The target is a predicted bacterial endonuclease of the GIY-YIG superfamily, possibly just one domain of it.

Target sequence: MYCRCFYVYMLTNKTNSVIYTGVTNNLVRRVFEHKRKWTKGFTEKYNVDKLVYYEVFDHIEMAIRREKQIKGYTRNKKEDLINAVNPVKEELYHNGHITKLPSQNKDTNPSLRGPSRGLSL

Starting binder: MSIEKVLKKLREVIKTGSEKAKDDFMKALFKFLNELEKIMMSLSKGYTEEKEKKIKELKKKLYNSLKKIFKENPSFSFLYKPIKGFMAD

Modelled complex:
């Protein structure tokens, strides 16, 4: 059985003043498309194409729920997520390769959230 | 976007070698893949194994056709690795 991955990601512009949140089943392709401006809309219009954050999921429903949750965050909460793993907001996409981010471990999850799933499982 | 249309654009890359043909091929490939992704994401409430199977079959069919063309045209095999990455799940 093949492992499937889904990604929730955040892009910024050059000055880190705008944050876009999205979800995809192929992060490399999606970021390439944003950088080429082939996805028309907000990110194309405002040059939002720097990949600064992502999370990996093995179920599509979890990824879609997380993407909706992050979209509802204040800017400060989105920045807290980014700063935990990429405080300098460097580009994570390099010629078809994605920089690996450290796993985010949780001490104790609230009962309303499922267990954290690291890539080590 | 159809598999046949994507393959036609790849054959133009092989015929001409032009940067315009490469760009047209990549756009067609991404349009095809993005349509499949939209189907998958738009059906999150009604997602079924049947629709996932159809998506996998279409991607496999395109992948096998691309592989055959690159096997027949080894001087263009340098395009295969990035395309494989863009098609990965």
């Amino acid at each position: 059985m093949y492992c499937r991955c889904f990604y929730v990601y955040m892009l910024t512009n050059k000055t880190n003043s705008v944050i876009y949140t999205g979800v995809t089943n192929n992060l490399v392709r999606r970021v390439f498309e944003h950088k080429r401006k082939w996805t028309k809309g907000f990110t194309e219009k405002y040059n939002v194409d720097k990949l600064v954050y992502y999370e990996v999921f093995d179920h599509i429903e979890m990824a879609i729920r997380r993407e909706k949750q992050i979209k509802g965050y204040t800017r400060n909460k989105k920045e807290d997520l980014i700063n935990a793993v990429n405080p300098v907001k460097e580009e994570l996409y390099h010629n078809g390769h994605i920089t690996k981010l450290p796993s985010q471990n949780k001490d104790t999850n609230p009962s309303l959230r499922g267990p954290s799933r690291g890539l080590s499982l | 976007m159809s598999i046949e249309k994507v393959l036609k654009k790849l054959r133009e890359v092989i015929k001409t070698g032009s940067e315009k043909a490469k760009d047209d091929f990549m756009k067609a490939l991404f349009k095809f893949l993005n349509e499949l992704e939209k189907i998958m994401m738009s059906l999150s409430k009604g997602y079924t194994e049947e629709k996932e199977k159809k998506i996998k079959e279409l991607k496999k069919k395109l992948y096998n056709s691309l592989k055959k063309i690159f096997k027949e045209n080894p001087s263009f095999s340098f395009l295969y690795k990035p395309i494989k990455g863009f098609m990965a799940d």

Every structure and every effect on binding described here comes from computational prediction, and none has been measured.

## Step 1: Positions 30, 37 and 86

What happens if the binder changes Phe30 to Ile, Glu37 to Asp and Phe86 to Ser? On the target, Phe30 rests against Arg29, Phe32, Glu33 and Trp38. Glu37 hydrogen-bonds to the target's Thr24 and Asn25 and forms salt bridges with its Arg29 and Arg30, while Phe86 covers its Val28, Arg29 and Phe32.

The predicted effect is strongly negative, and the starting design remains the parent. The binder cannot be placed reliably. Shorter reach at 37 or the missing ring at 86 could be responsible, but the changes are not separated.

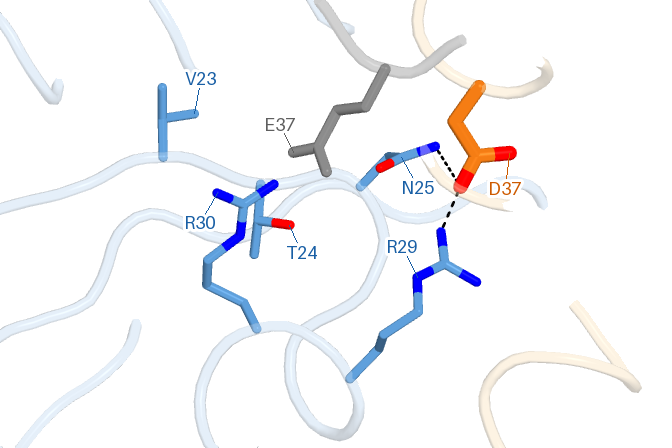
Glu37 to Asp near the target's Thr24, Asn25, Arg29 and Arg30, with the old side chain gray, the new one orange and target residues blue. In every panel, a dashed line is a polar contact in that particular model; the text goes by what most predictions agree on, which may be fewer bonds.

## Step 2: Position 30

How does Phe30 to Ile fare alone, in the binder's second helix against the target's Arg29, Phe32, Glu33 and Trp38?

The predicted effect is positive, making this the new parent. Ile keeps the same neighbors, so the contacts leave the gain unexplained. A compact hydrophobic group may simply fit more easily.

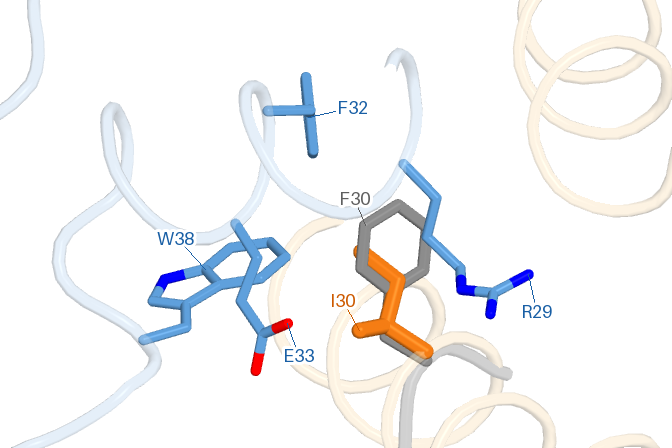
Phe30 to Ile beside the target's Arg29, Phe32, Glu33 and Trp38.

## Step 3: Position 86

Phe86, in the binder's fourth helix, lies against the target's Val28, Arg29 and Phe32, with backbone hydrogen bonds to Asn26 and Arg29. What does Phe86 to Tyr do?

It has a negative predicted effect and is dropped. The backbone bonds survive, but the Val28 contact goes, perhaps because the ring shifts to accommodate its hydroxyl.

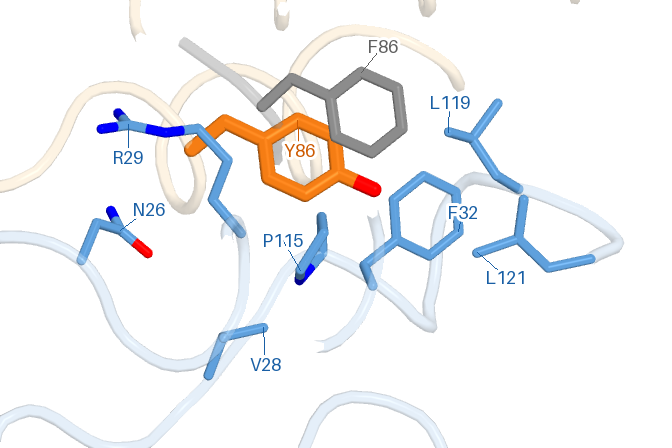
Phe86 to Tyr near the target's Asn26, Val28, Arg29 and Phe32.

## Step 4: Position 26

The binder's Met26 leans on the target's Trp38 from the second helix. What follows from Met26 to Pro?

The parent stays, as the predicted effect is strongly negative. No dependable binding arrangement emerges. Proline lacks the amide hydrogen a helix needs, so it probably distorts this interface helix.

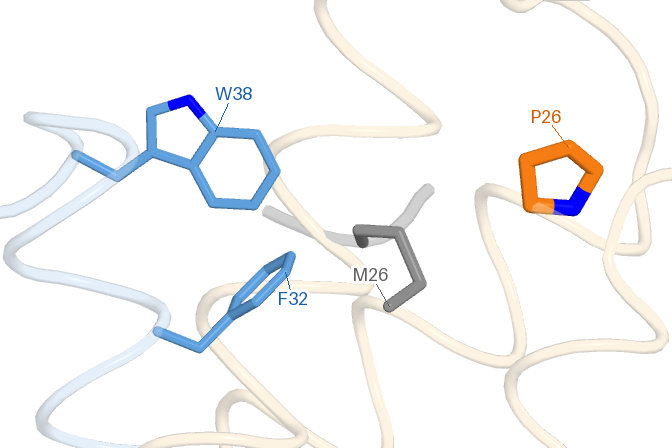
Met26 to Pro, overlaid on the earlier design's pose, by the target's Phe32 and Trp38.

## Step 5: Position 41

Near the end of that helix, Met41 touches the target's Val23, Thr24, Asn25 and Ile60. How does Met41 to Val compare?

A large negative effect is predicted, and Met is retained. Val makes no consistent contact with the target, suggesting that this site needs methionine's reach.

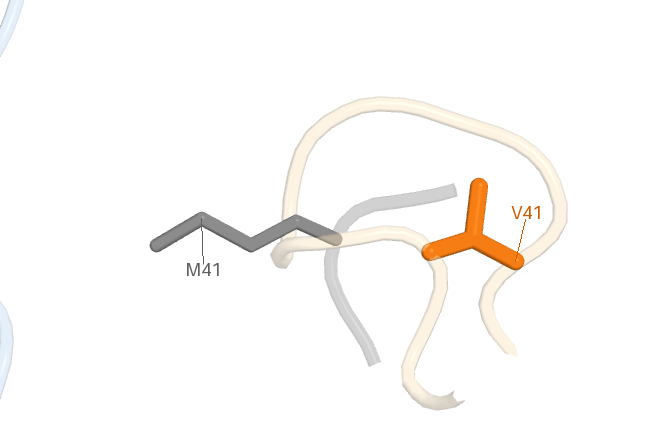
Met41 to Val, with the old binder overlaid on the new pose and no target residue near enough to draw.

## Step 6: Position 33

Leu33, midway along the binder's second helix, sits against the target's Arg29. What comes of Leu33 to His?

The predicted effect is negative, so Leu stays. His still touches Arg29, but the binder's Asn34 loses its hydrogen bond to that arginine, while its Asp89 gains one to the target's Asn25. A polar ring may suit the arginine's hydrocarbon stem less well.

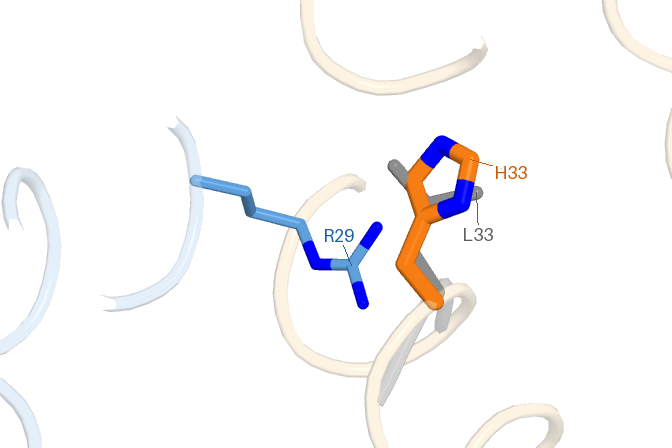
Leu33 to His beside the target's Arg29.

## Step 7: Positions 23, 45 and 86

What if the binder takes Asp23 to Arg, Lys45 to Gly and Phe86 to Leu? Asp23 forms a salt bridge with the target's Arg36, Lys45 lies in a loop without lasting contact, and Phe86 covers the target's Val28, Arg29 and Phe32.

Together they have a strongly negative predicted effect and are discarded. The binder's placement becomes uncertain. Repulsion from Arg36 and the smaller side chain at 86 are both plausible causes.

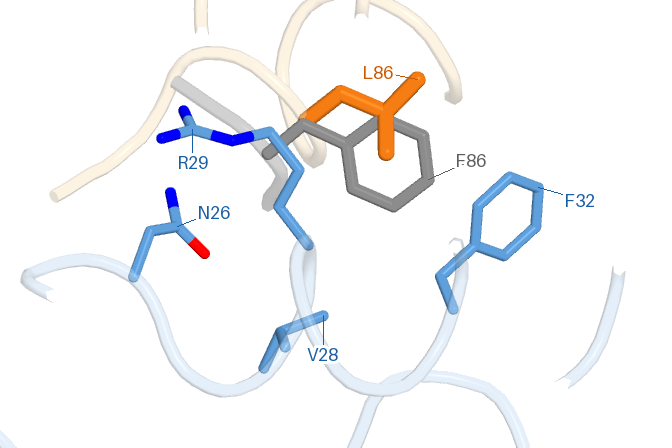
Phe86 to Leu near the target's Asn26, Val28, Arg29 and Phe32.

## Step 8: Position 33

With the binder's Leu33 still against the target's Arg29, what does Leu33 to Phe bring?

Its predicted effect is strongly negative, leaving the parent in place. The Arg29 contact persists, so no lost partner explains this. Since His also fared poorly, rings may fit this space badly.

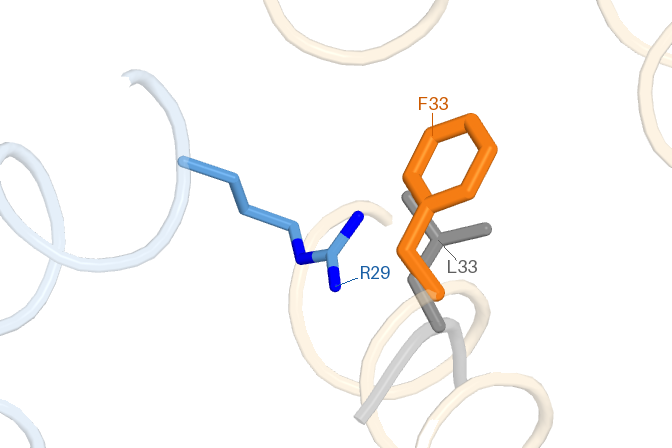
Leu33 to Phe beside the target's Arg29.

## Step 9: Positions 23, 34 and 89

How does the binder respond to Asp23 to Glu, Asn34 to Asp and Asp89 to Asn? Asp23 pairs with the target's Arg36, and Asn34 hydrogen-bonds to its Arg29 and Glu33. Asp89, at the binder's C-terminus, has no regular partner.

Here the predicted effect is positive, and all three enter the parent. Glu23 keeps the salt bridge and also touches the target's Trp38. Asp34 forms salt bridges with the target's Arg29 and Arg30, despite the like charge of Glu33 nearby. Asn89 meets the target's Arg4 and hydrogen-bonds to the backbone of Cys5 and Asn25. Any of these could contribute.

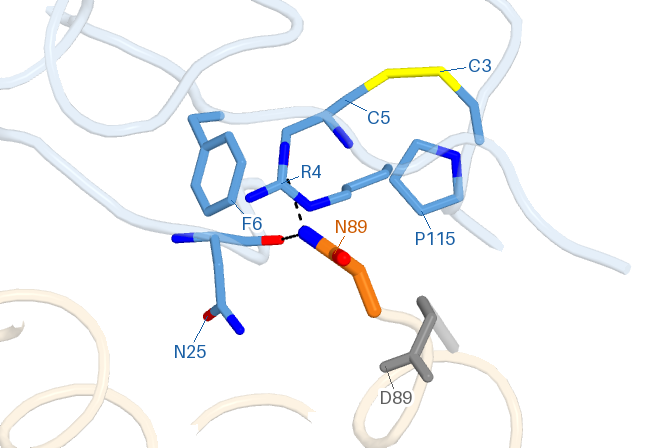
Asp89 to Asn near the target's Arg4, Cys5 and Asn25.

## Step 10: Position 82

Pro82, in the binder's fourth helix, touches Leu119 in the target's tail. What results from Pro82 to Met?

This variant becomes the parent, with a positive predicted effect. Met only grazes the target's Phe32. The binder's Met41 loses contact with the target's Phe6, and Asn89's backbone loses a bond to the target's Asn25. The contacts thus explain little, though removing proline may steady the helix.

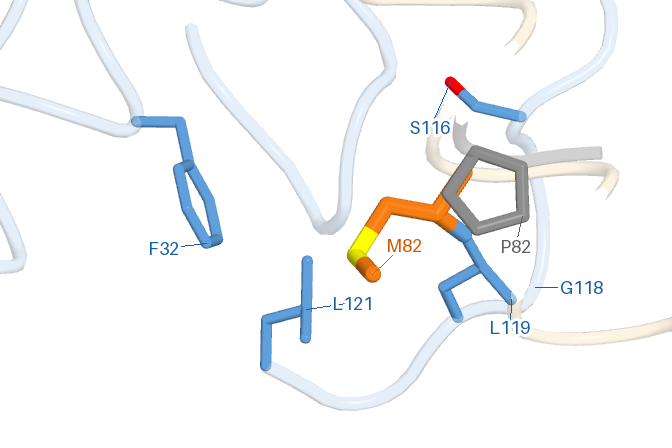
Pro82 to Met near the target's Phe32 and Leu119.

## Step 11: Position 85

The binder's Gly85 makes a backbone hydrogen bond to the target's Asn26. What is the effect of Gly85 to Leu?

The predicted effect is neutral, and Gly stays. Leu keeps that bond, which needs no side chain, and the binder's Asn89 regains its backbone bond to the target's Asn25.

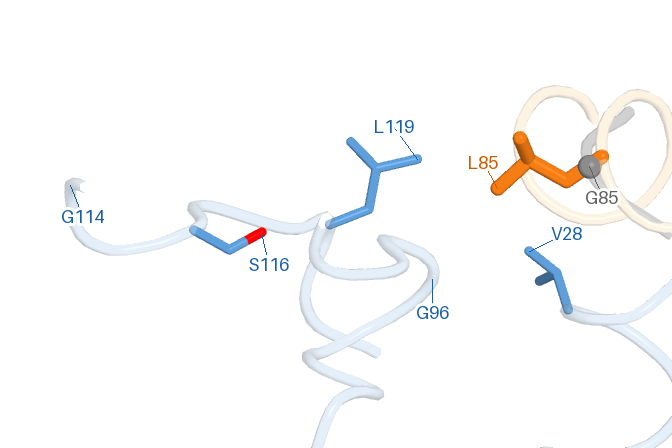
Gly85 to Leu near the target's Val28, Gly114 and Ser116.

## Step 12: Positions 40, 45 and 85

What about Met40 to Leu, Lys45 to Gly and Gly85 to Leu together? Met40 contacts the target's Phe6 and Ile60, Lys45 has no stable partner, and Gly85 bonds to the target's Asn26.

Little difference is predicted, so none is kept. On the target, Leu40 retains Ile60 but loses Phe6, while Leu85 adds Arg113. Gly45 remains unengaged, and its tolerance here suggests that step 7 suffered from its other changes.

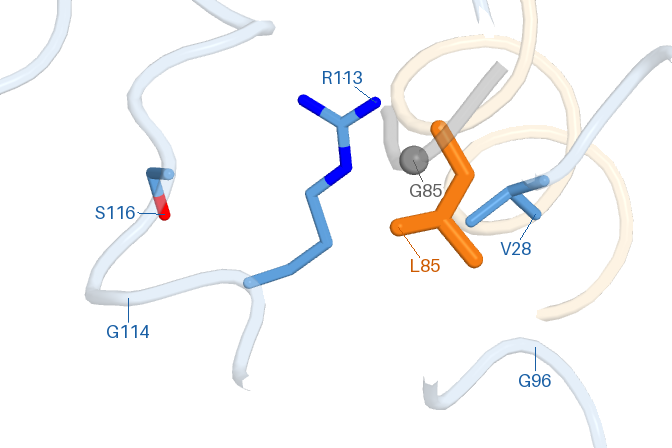
Gly85 to Leu near the target's Val28 and Arg113.

## Step 13: Positions 43, 52 and 88

How do Leu43 to Val, Glu52 to Val and Ala88 to Ile play out? Leu43 has no persistent target contact, Glu52 in the third helix pairs with the target's Arg4, and Ala88's backbone bonds to the target's Asn26.

The predicted effect is negligible, and the parent stands. Both valines are unengaged, while Ile88 keeps the backbone bond and reaches the target's Tyr2. The lost salt bridge may be minor, or offset by gains.

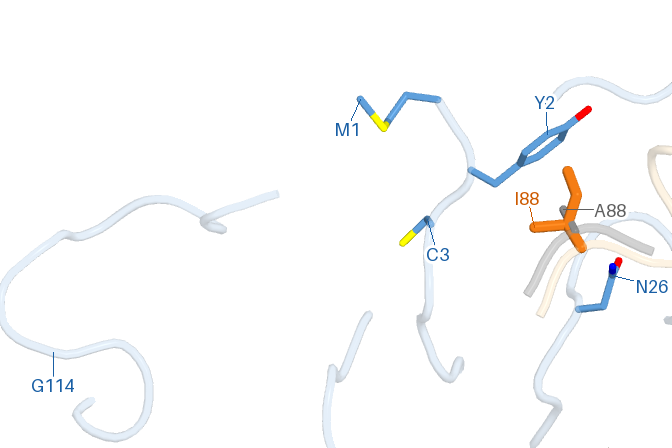
Ala88 to Ile near the target's Tyr2 and Asn26.

## Step 14: Position 2

Ser2, at the binder's N-terminal end, makes no regular target contact. What does Ser2 to Thr do?

With a neutral predicted effect, it is not adopted. Thr likewise stays clear, as expected for a conservative change away from the interface.

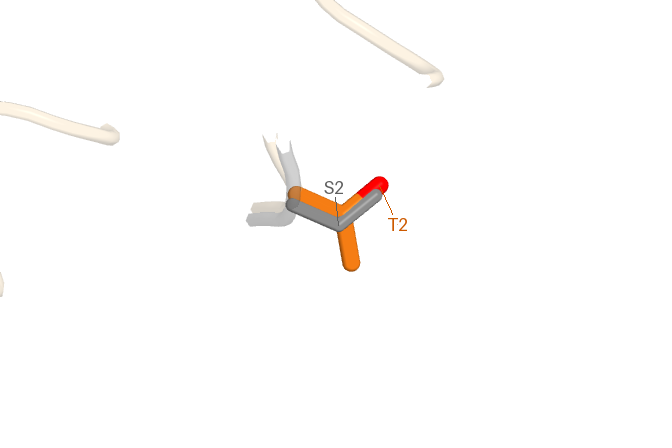
Ser2 to Thr, with no target residue close enough to show.

## Step 15: Positions 82, 86 and 89

What happens with Met82 to Tyr, Phe86 to Leu and Asn89 to Glu? On the target, Met82 brushes Phe32, Phe86 covers Val28, Arg29 and Phe32, and Asn89 bonds to the backbone of Cys5 and Asn25.

The predicted effect is strongly negative, and the set is rejected. Tyr82 settles against Phe32, but Leu86 loses Val28 and Glu89 loses the hydrogen bonds. The binder's Glu37 also lets go of the Asn25 backbone. These losses probably outweigh the added packing.

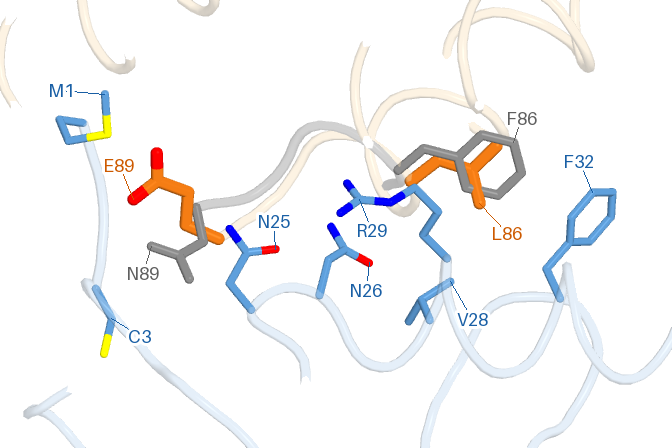
Phe86 to Leu and Asn89 to Glu near the target's Cys3, Asn25, Val28, Arg29 and Phe32.

## Step 16: Position 81

Lys81, in the binder's fourth helix, has no lasting target partner. How does Lys81 to Glu affect binding?

Essentially no effect is predicted, and Lys remains. Glu finds no partner either, so charge seems unimportant here. The binder's Met41 loses contact with the target's Val23 at no evident cost.

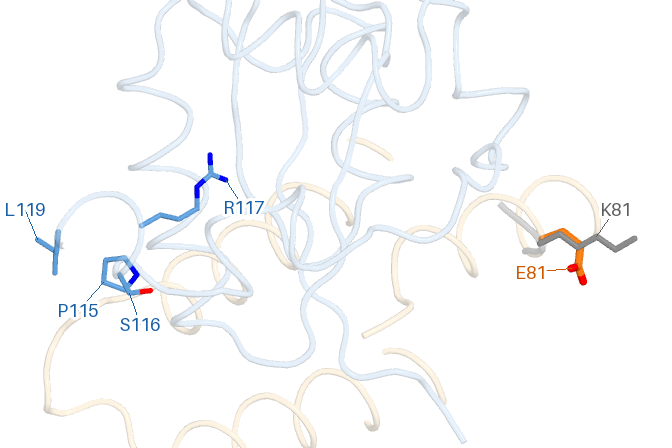
Lys81 to Glu near the target's Pro115, Ser116, Arg117 and Leu119.

## Step 17: Positions 30, 33 and 86

All touching the target's Arg29, the binder's Ile30 and Phe86 also share its Phe32, while Leu33 has no other partner. What follows from Ile30 to Leu, Leu33 to Val and Phe86 to Trp?

The parent is kept, given a large negative predicted effect. Leu30 and Val33 retain their neighbors, but the binder shifts and picks up contacts along the target's tail. Trp86 trades Val28 for Pro115, and the backbone bonds from binder positions 85 and 86 to the target's Asn26 disappear. Tryptophan's bulk is a likely culprit, though it is not tested alone.

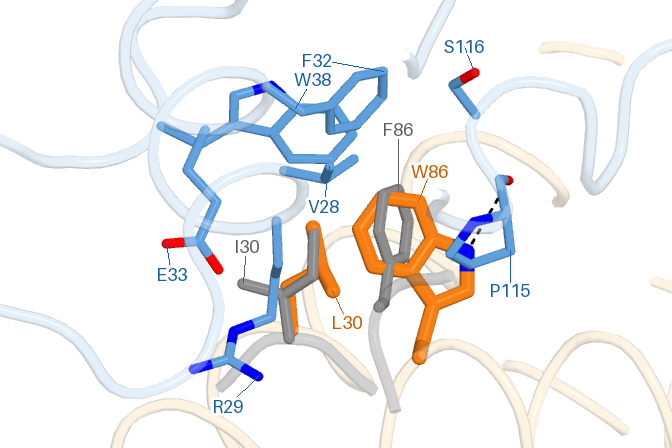
Phe86 to Trp and Ile30 to Leu near the target's Val28, Arg29, Phe32, Trp38 and Pro115.

## Step 18: Position 40

The binder's Met40 rests on the target's Phe6 and Ile60. How does Met40 to Leu do by itself?

Its predicted effect is neutral, so Met stays. Leu keeps Ile60 and exchanges Phe6 for the target's Asn25, suggesting that either hydrophobic side chain serves.

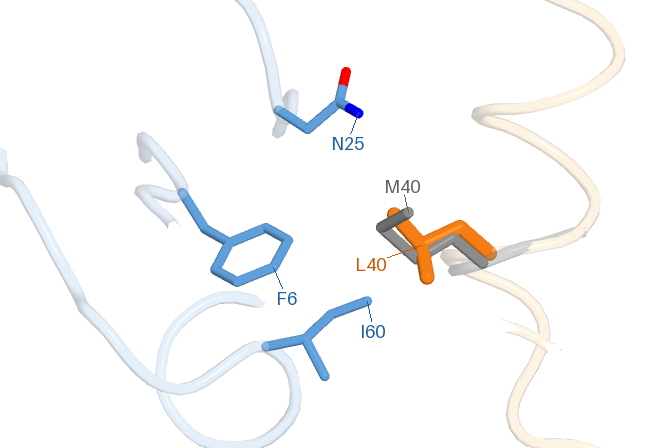
Met40 to Leu beside the target's Phe6, Asn25 and Ile60.

## What the predictions favor

The best design carries Phe30 to Ile, Asp23 to Glu, Asn34 to Asp, Asp89 to Asn and Pro82 to Met. Its interface is confidently modelled, and its predicted binding is far better than the starting design's.

Final binder: MSIEKVLKKLREVIKTGSEKAKEDFMKALIKFLDELEKIMMSLSKGYTEEKEKKIKELKKKLYNSLKKIFKENPSFSFLYKMIKGFMAN

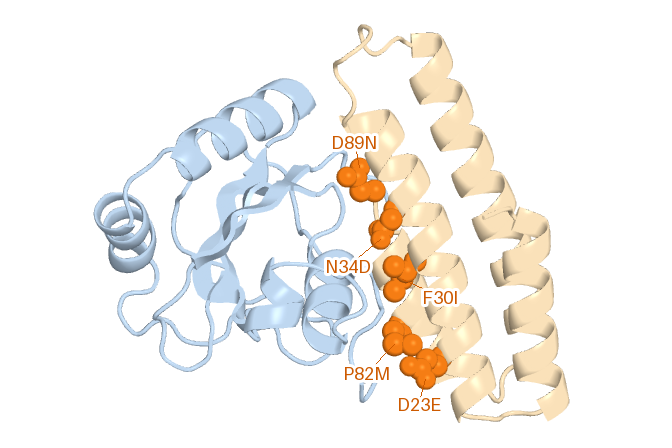
The final complex, with the target pale blue, the binder pale orange and the side chains that differ from the start as orange spheres.

The predictions favor a binder helix that lays hydrophobic side chains along the target's Arg29, Phe32 and Trp38, with Met at 26, Ile at 30 and Leu at 33. Toward the target's Ile60, binder position 40 accepts Met or Leu, while 41 favors the long Met. Acidic Glu23, Asp34 and Glu37 complement the target's Arg36, Arg29 and Arg30, although their individual contributions are untested.

Near the binder's C-terminus, the predictions favor Met over Pro at 82 and Phe at 86, the only residue tried there that is seen to reach the target's Val28. Backbone bonds to the target's Asn26, and Asn89's bonds to its Cys5 and Asn25, complete this patch. The changes to avoid are proline at 26, rings at 33, a short side chain at 41, Tyr at 86 and probably other replacements of Phe86.